A tyrosine sat on one of the target's helices, with an arginine a turn above it and an isoleucine a turn below, offering a binder a ring, a charge and a greasy patch side by side. The target was a phage tail assembly protein, and its partner was a 63-residue minibinder with three helices. Every structure and outcome here reflects how a computer model saw the interface, and none was measured at the bench.

The target sequence: MNAVIDPKEFDAAQAAAAKAAAAADPYTYTHKLQKPLDYEGKHYESLTFNWGKLTGNDSIAIEAELTALNQPVIIPSMSAGYLIRMACRACTEPIGVDVIGAMSIRDYNTIRTKARNFLLRSDL

The starting binder, our first template: SDKDLIAMLIEDFPLAVKVLGSPEKAKEYLKKDESEFLNEKQKKIMEKALNILVEIVKEAESQ

The binder's first helix lay against the target's Ile105, Tyr108 and Arg112 and reached across to its Met78. The second helix set the binder's Phe37 among the target's Ala80, Gly81, Ile84 and Tyr108. Each variant was made from the best design so far, the template, and compared with it.

We began with I52E, in the binder's third helix, where the isoleucine had no steady contact with the target. Computed binding stayed about level, and the swap was not kept. The glutamate found no partner either. Elsewhere, the binder's Lys32 let go of the target's Asn70 and Gln71 at no apparent cost.

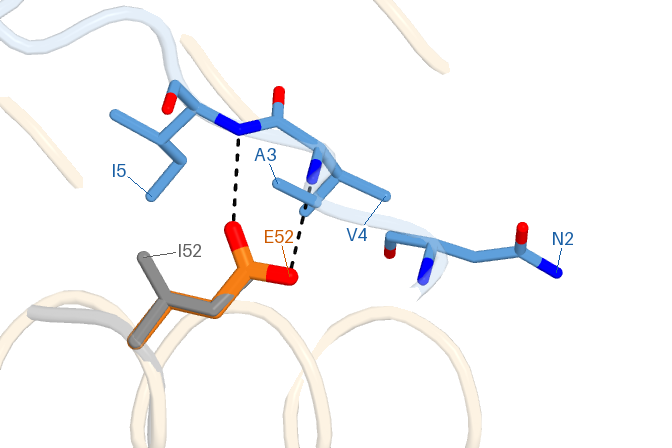
I52E near target Asn2, Ala3, Val4 and Ile5, with the old binder laid onto the new pose, the old side chain gray, the new one orange and target residues blue. These views use one predicted model apiece and draw its polar contacts as dashes; the description keeps to bonds found in a majority of the models.

Next came D4Y with L38I. The binder's Asp4, in helix one, lay against the target's Ile105 and formed a salt bridge with its Arg106, while Leu38, in a binder loop, grazed Ile105. This variant was a far poorer predicted binder. It could not be placed reliably, so its contacts were unknown. Losing the charge pair may have hurt, as may the differently branched loop residue.

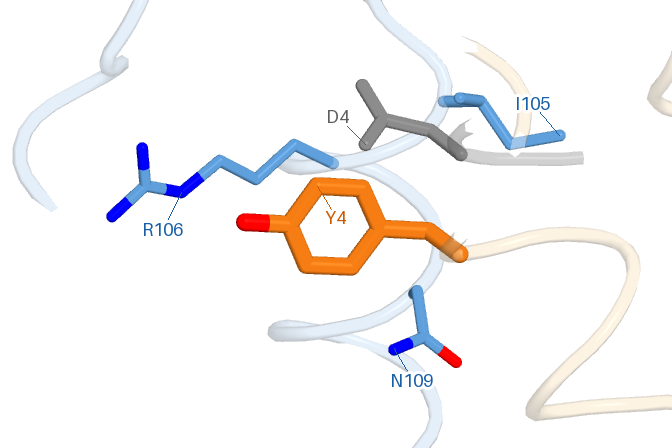
D4Y beside target Ile105, Arg106 and Asn109.

K32S shortened the helix-two lysine that hydrogen-bonded to the backbone of the target's Asn70 and leaned on its Gln71. Computed binding went down sharply, and no dependable arrangement emerged. Those contacts hardly explained the drop, since the I52E variant had shed them harmlessly. Perhaps serine, a weaker helix former, unsettled the binder itself.

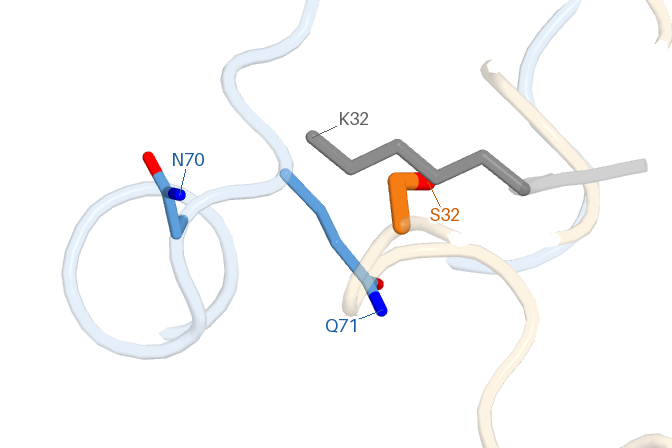
K32S with target Asn70 and Gln71, the variant laid onto the earlier design's pose.

M8Q and D33L changed two helices at once. The binder's Met8 rested on the target's Tyr108, Asn109 and Arg112, and its Asp33 sat against the target's Ser79 and Ala80, hydrogen-bonding to the alanine's backbone. The pair was predicted to destabilize the complex severely, leaving its geometry uncertain. Glutamine made a greasy contact polar, and leucine's side chain could not accept a hydrogen bond, so either might have been responsible.

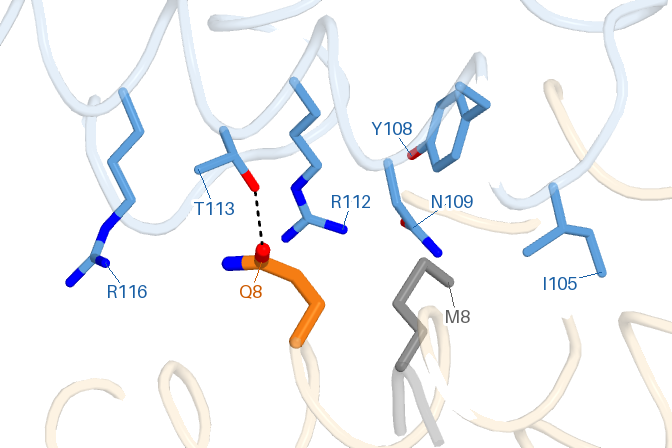
M8Q among target residues including Tyr108, Asn109 and Arg112.

S62A replaced a serine at the end of the binder's third helix, clear of the target. The modelled interaction was essentially unchanged, and the template stayed. Alanine made no lasting contact either, so the missing hydroxyl probably meant little to the interface.

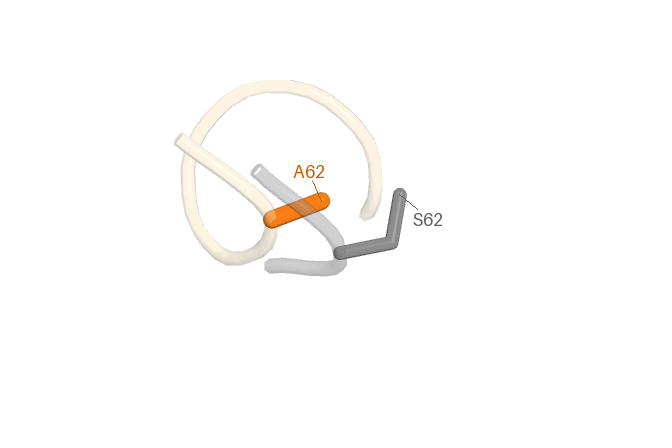
S62A, with no target residue close enough to draw.

Then we had E36N with F37Y, neighbours on helix two. The binder's Glu36 paired with the target's Arg85, and Phe37 nestled against the target's Ala80, Gly81, Ile84 and Tyr108. The modelled interaction got much weaker, with no trustworthy placement for the binder. Plausibly the neutral asparagine gave up a useful salt bridge, or the tyrosine's hydroxyl suited that largely nonpolar patch poorly.

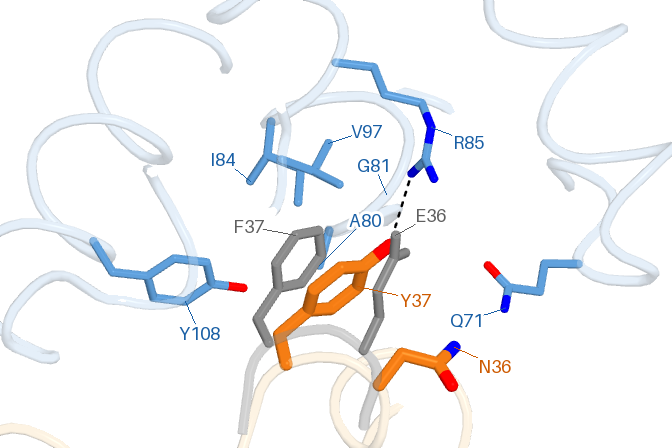
F37Y and E36N with target residues including Ala80, Gly81, Ile84, Arg85 and Tyr108.

V19Y arrived with Y29K. On the binder's first helix, Val19 touched the target's Ile75 and Met78; on its second, Tyr29 hydrogen-bonded to the Met78 backbone. These swaps were predicted to diminish binding greatly. Both new residues kept those contacts, but the binder's Asp33 lost its hold on the target's Ser79 and Ala80, while Phe37 reached the target's Gly101. That suggested a shift of helix two, though neither swap could be singled out.

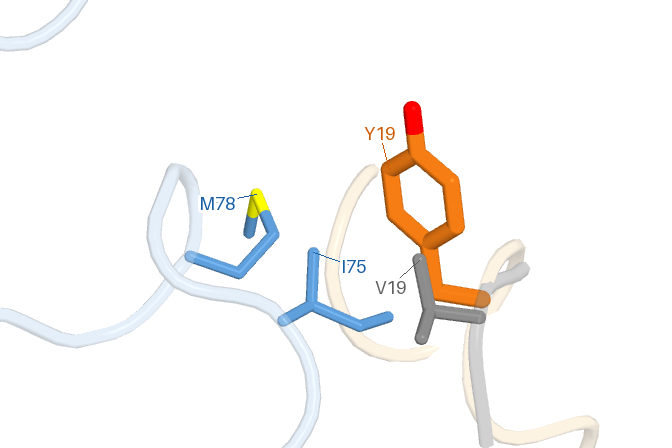
V19Y beside target Ile75 and Met78.

V19K and F37L revisited the valine beside the target's Ile75 and Met78 and the phenylalanine against its Ala80, Gly81, Ile84 and Tyr108. Down went computed binding, a long way, and the binder's position became unclear. A charge beside greasy side chains may have been costly, or leucine may have filled too little of the ring's space.

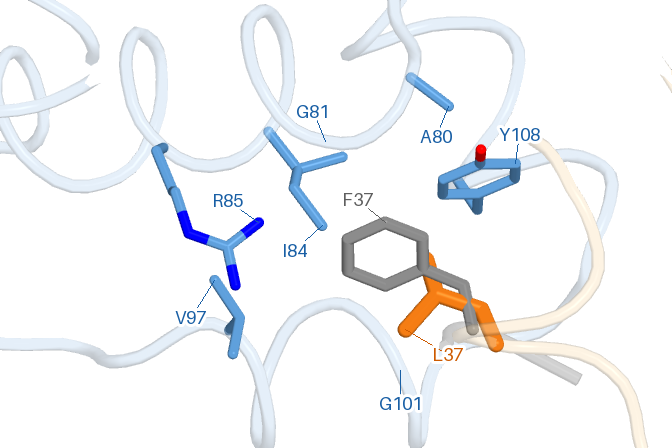
F37L with target residues including Ala80, Gly81, Ile84 and Tyr108.

I10K and L20F both fell in the binder's first helix, at positions without a steady target partner. The result was a better predicted binder, and it became the template. Neither new residue made a consistent contact, and the binder's Lys32 again slipped from the target's Asn70 and Gln71. The contacts therefore left the gain unexplained, though altered packing within the binder was one possibility.

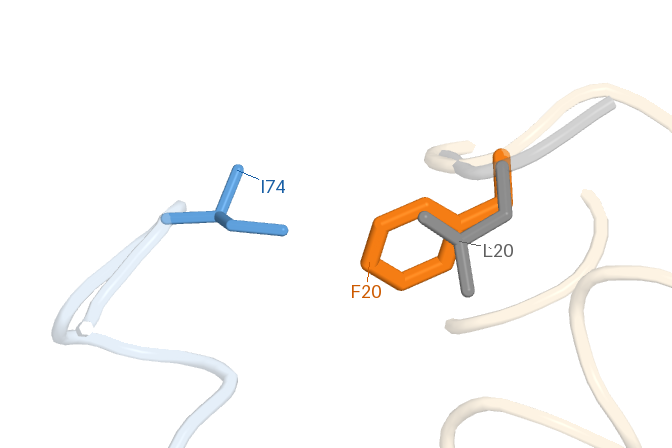
L20F near target Ile74.

On that template, A16P replaced a helix-one alanine that only brushed the target's Met78. Computed binding went up, and the swap was carried forward. Proline now pressed against Met78, as did the binder's Phe20, while Phe37 gave up a contact with the target's Val97. Proline often disrupts helices, but here its rigid ring seemed to help gather nonpolar side chains around the methionine.

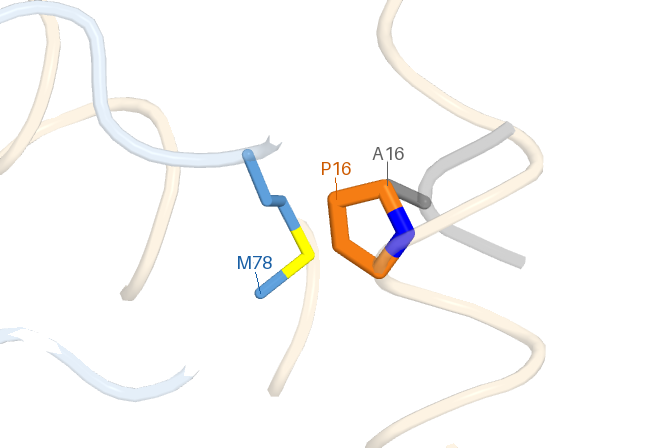
A16P beside target Met78.

Q42E, in the binder's third helix, changed a glutamine lying against the target's Ile105. The swap was predicted to destabilize the complex greatly, and no reliable bound structure remained. Because the two side chains were nearly the same shape, the likely trouble was a charge beside a hydrophobic residue, or loss of the amide's hydrogen-bond donor.

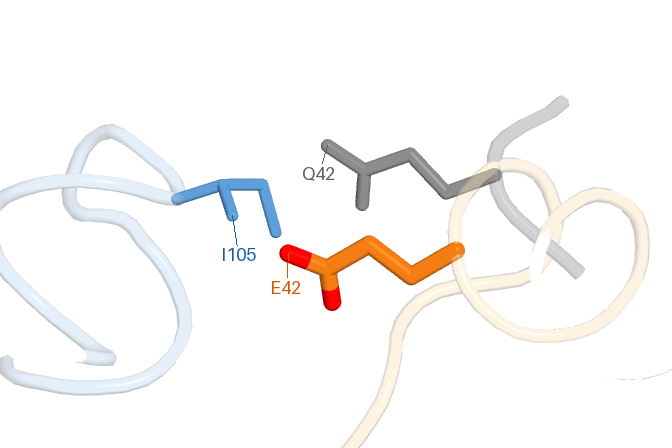
Q42E with target Ile105, the variant laid onto the earlier design's pose.

L38I and Q42L altered the binder's loop leucine that skimmed the target's Ile105 and the glutamine resting on it. This made a much poorer predicted binder, with no settled position. Both an acidic and a greasy replacement for Gln42 had now fared badly, hinting that the amide itself mattered. But L38I had appeared in an earlier large loss and could have caused this one.

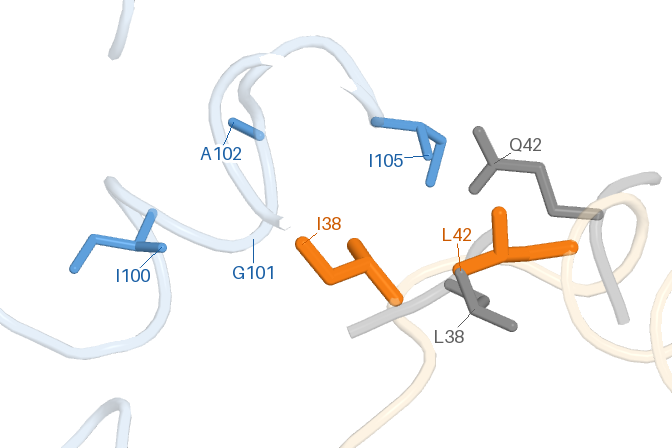
Q42L and L38I with target Ile100, Gly101, Ala102 and Ile105, the variant laid onto the earlier design's pose.

L5V trimmed a helix-one leucine touching the target's Ile105, and E36W replaced the glutamate paired with the target's Arg85. The modelled interaction got far weaker. Valine scarcely reached Ile105, and tryptophan, unable to form the salt bridge, merely grazed the target's Tyr108. The binder's Glu11 and Asp12 gained polar links to the target's Thr113 and Arg116, but its Glu34 lost a hydrogen bond to Tyr108 and its Phe37 left Ala80 and Gly81. The pair apparently tipped helix two out of its seat.

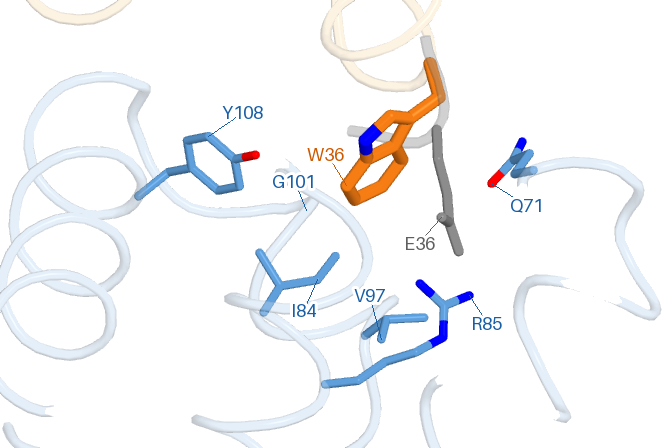
E36W with target residues including Ile84, Arg85 and Tyr108.

E34L and S35A sat together on helix two. The binder's Glu34 hydrogen-bonded to the target's Tyr108 and formed a salt bridge with its Arg112, whereas Ser35 had no regular partner. Together the swaps were predicted to boost binding, and both entered the template. Leucine only lightly touched the target's Ala80, Tyr108 and Arg112, and alanine made no steady contact, so the contacts did not account for the gain. Perhaps these good helix formers steadied the binder, while its Asp12 still supplied a countercharge for Arg112.

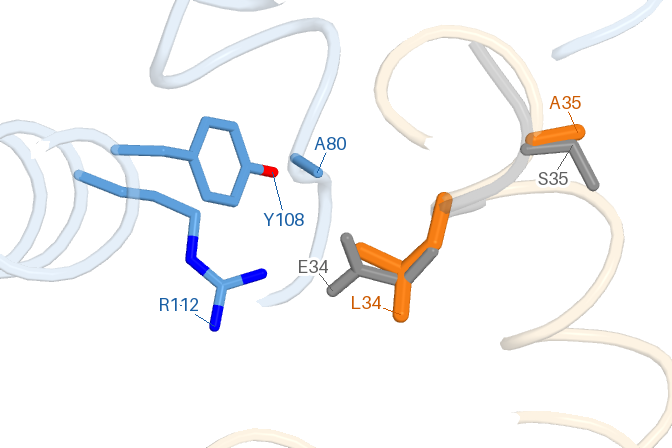
E34L and S35A near target Ala80, Tyr108 and Arg112.

M8Q returned alongside L15I, both in helix one. The binder's Met8 lay on the target's Tyr108, Asn109 and Arg112, and Leu15 on the target's Met78. Computed binding went down steeply. Isoleucine still met Met78, while glutamine kept Asn109 and Arg112 but lost Tyr108. That pointed toward the methionine's contact with the aromatic ring, although a branched isoleucine in the helix might also have contributed.

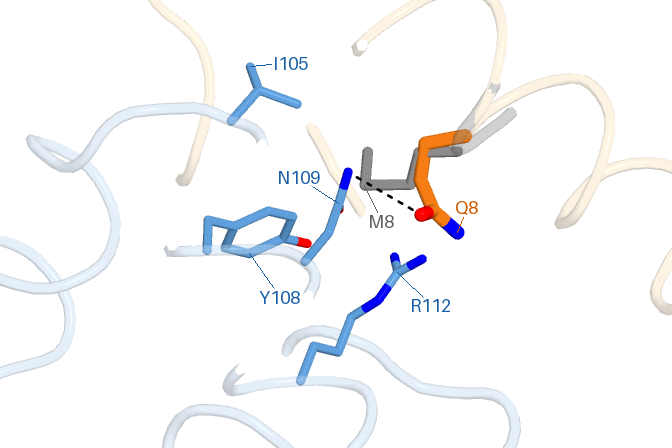
M8Q beside target Ile105, Tyr108, Asn109 and Arg112.

M8N and K32S changed that same methionine and the binder's lysine, which by now only skimmed the target's Asn70 and Gln71. The combination was predicted to diminish binding drastically, and the binder could not be positioned with confidence. A short, polar asparagine probably replaced methionine poorly, but K32S alone had produced a large drop on the earlier template.

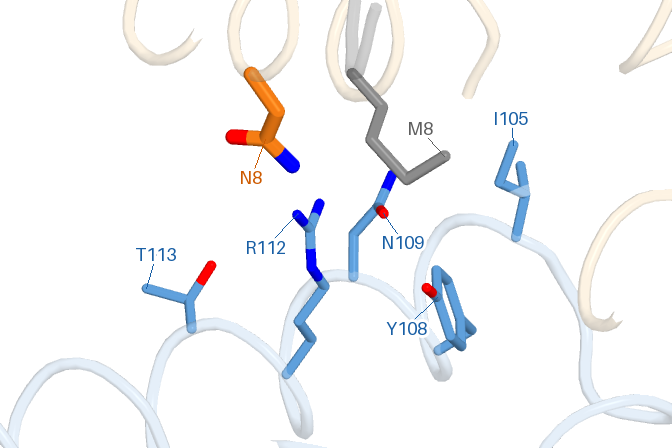
M8N with target residues including Tyr108, Asn109 and Arg112.

The best design overall thus carried I10K, A16P, L20F, E34L and S35A. It was a far better predicted binder than the start, with a confidently modelled interface.

Its sequence: SDKDLIAMLKEDFPLPVKVFGSPEKAKEYLKKDLAEFLNEKQKKIMEKALNILVEIVKEAESQ

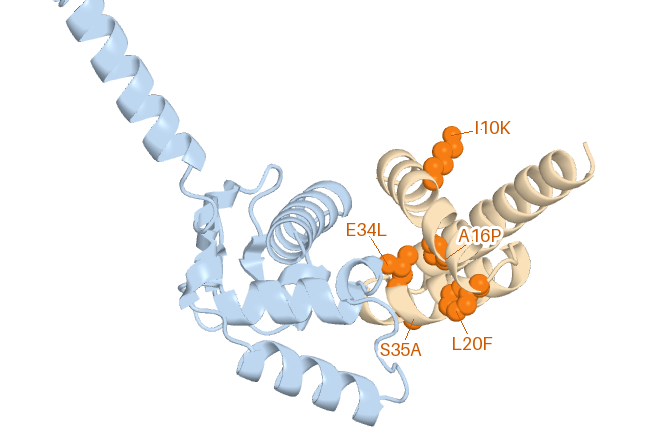
The whole final complex, with the target pale blue, the binder pale orange and side chains that differ from the start as orange spheres.

So what did this target want? The predictions favored a nonpolar cradle for its Met78, built from the binder's Leu15, Pro16, Val19, Phe20 and Tyr29, with Phe20 also reaching the target's Ile74. They favored the binder's flexible, greasy Met8 and aromatic Phe37 against the target's Tyr108, and its Leu5 and neutral Gln42 against the target's Ile105. Around these, they favored acids: the binder's Asp4, Asp12 and Glu36 facing the target's Arg106, Arg112 and Arg85, and its Asp33 at the backbone of the target's Ala80. Binder position 34 could do without its acid, at least alongside Ala35.

The predictions argued against serine at binder position 32 and glutamate at 42. Less certainly, since those swaps came in pairs, they also argued against polar residues at 8, a charged or bulky residue at 19, isoleucine at 38, and replacing Phe37 or the retained acids. They favored keeping those anchors and building nonpolar contact around the target's Met78.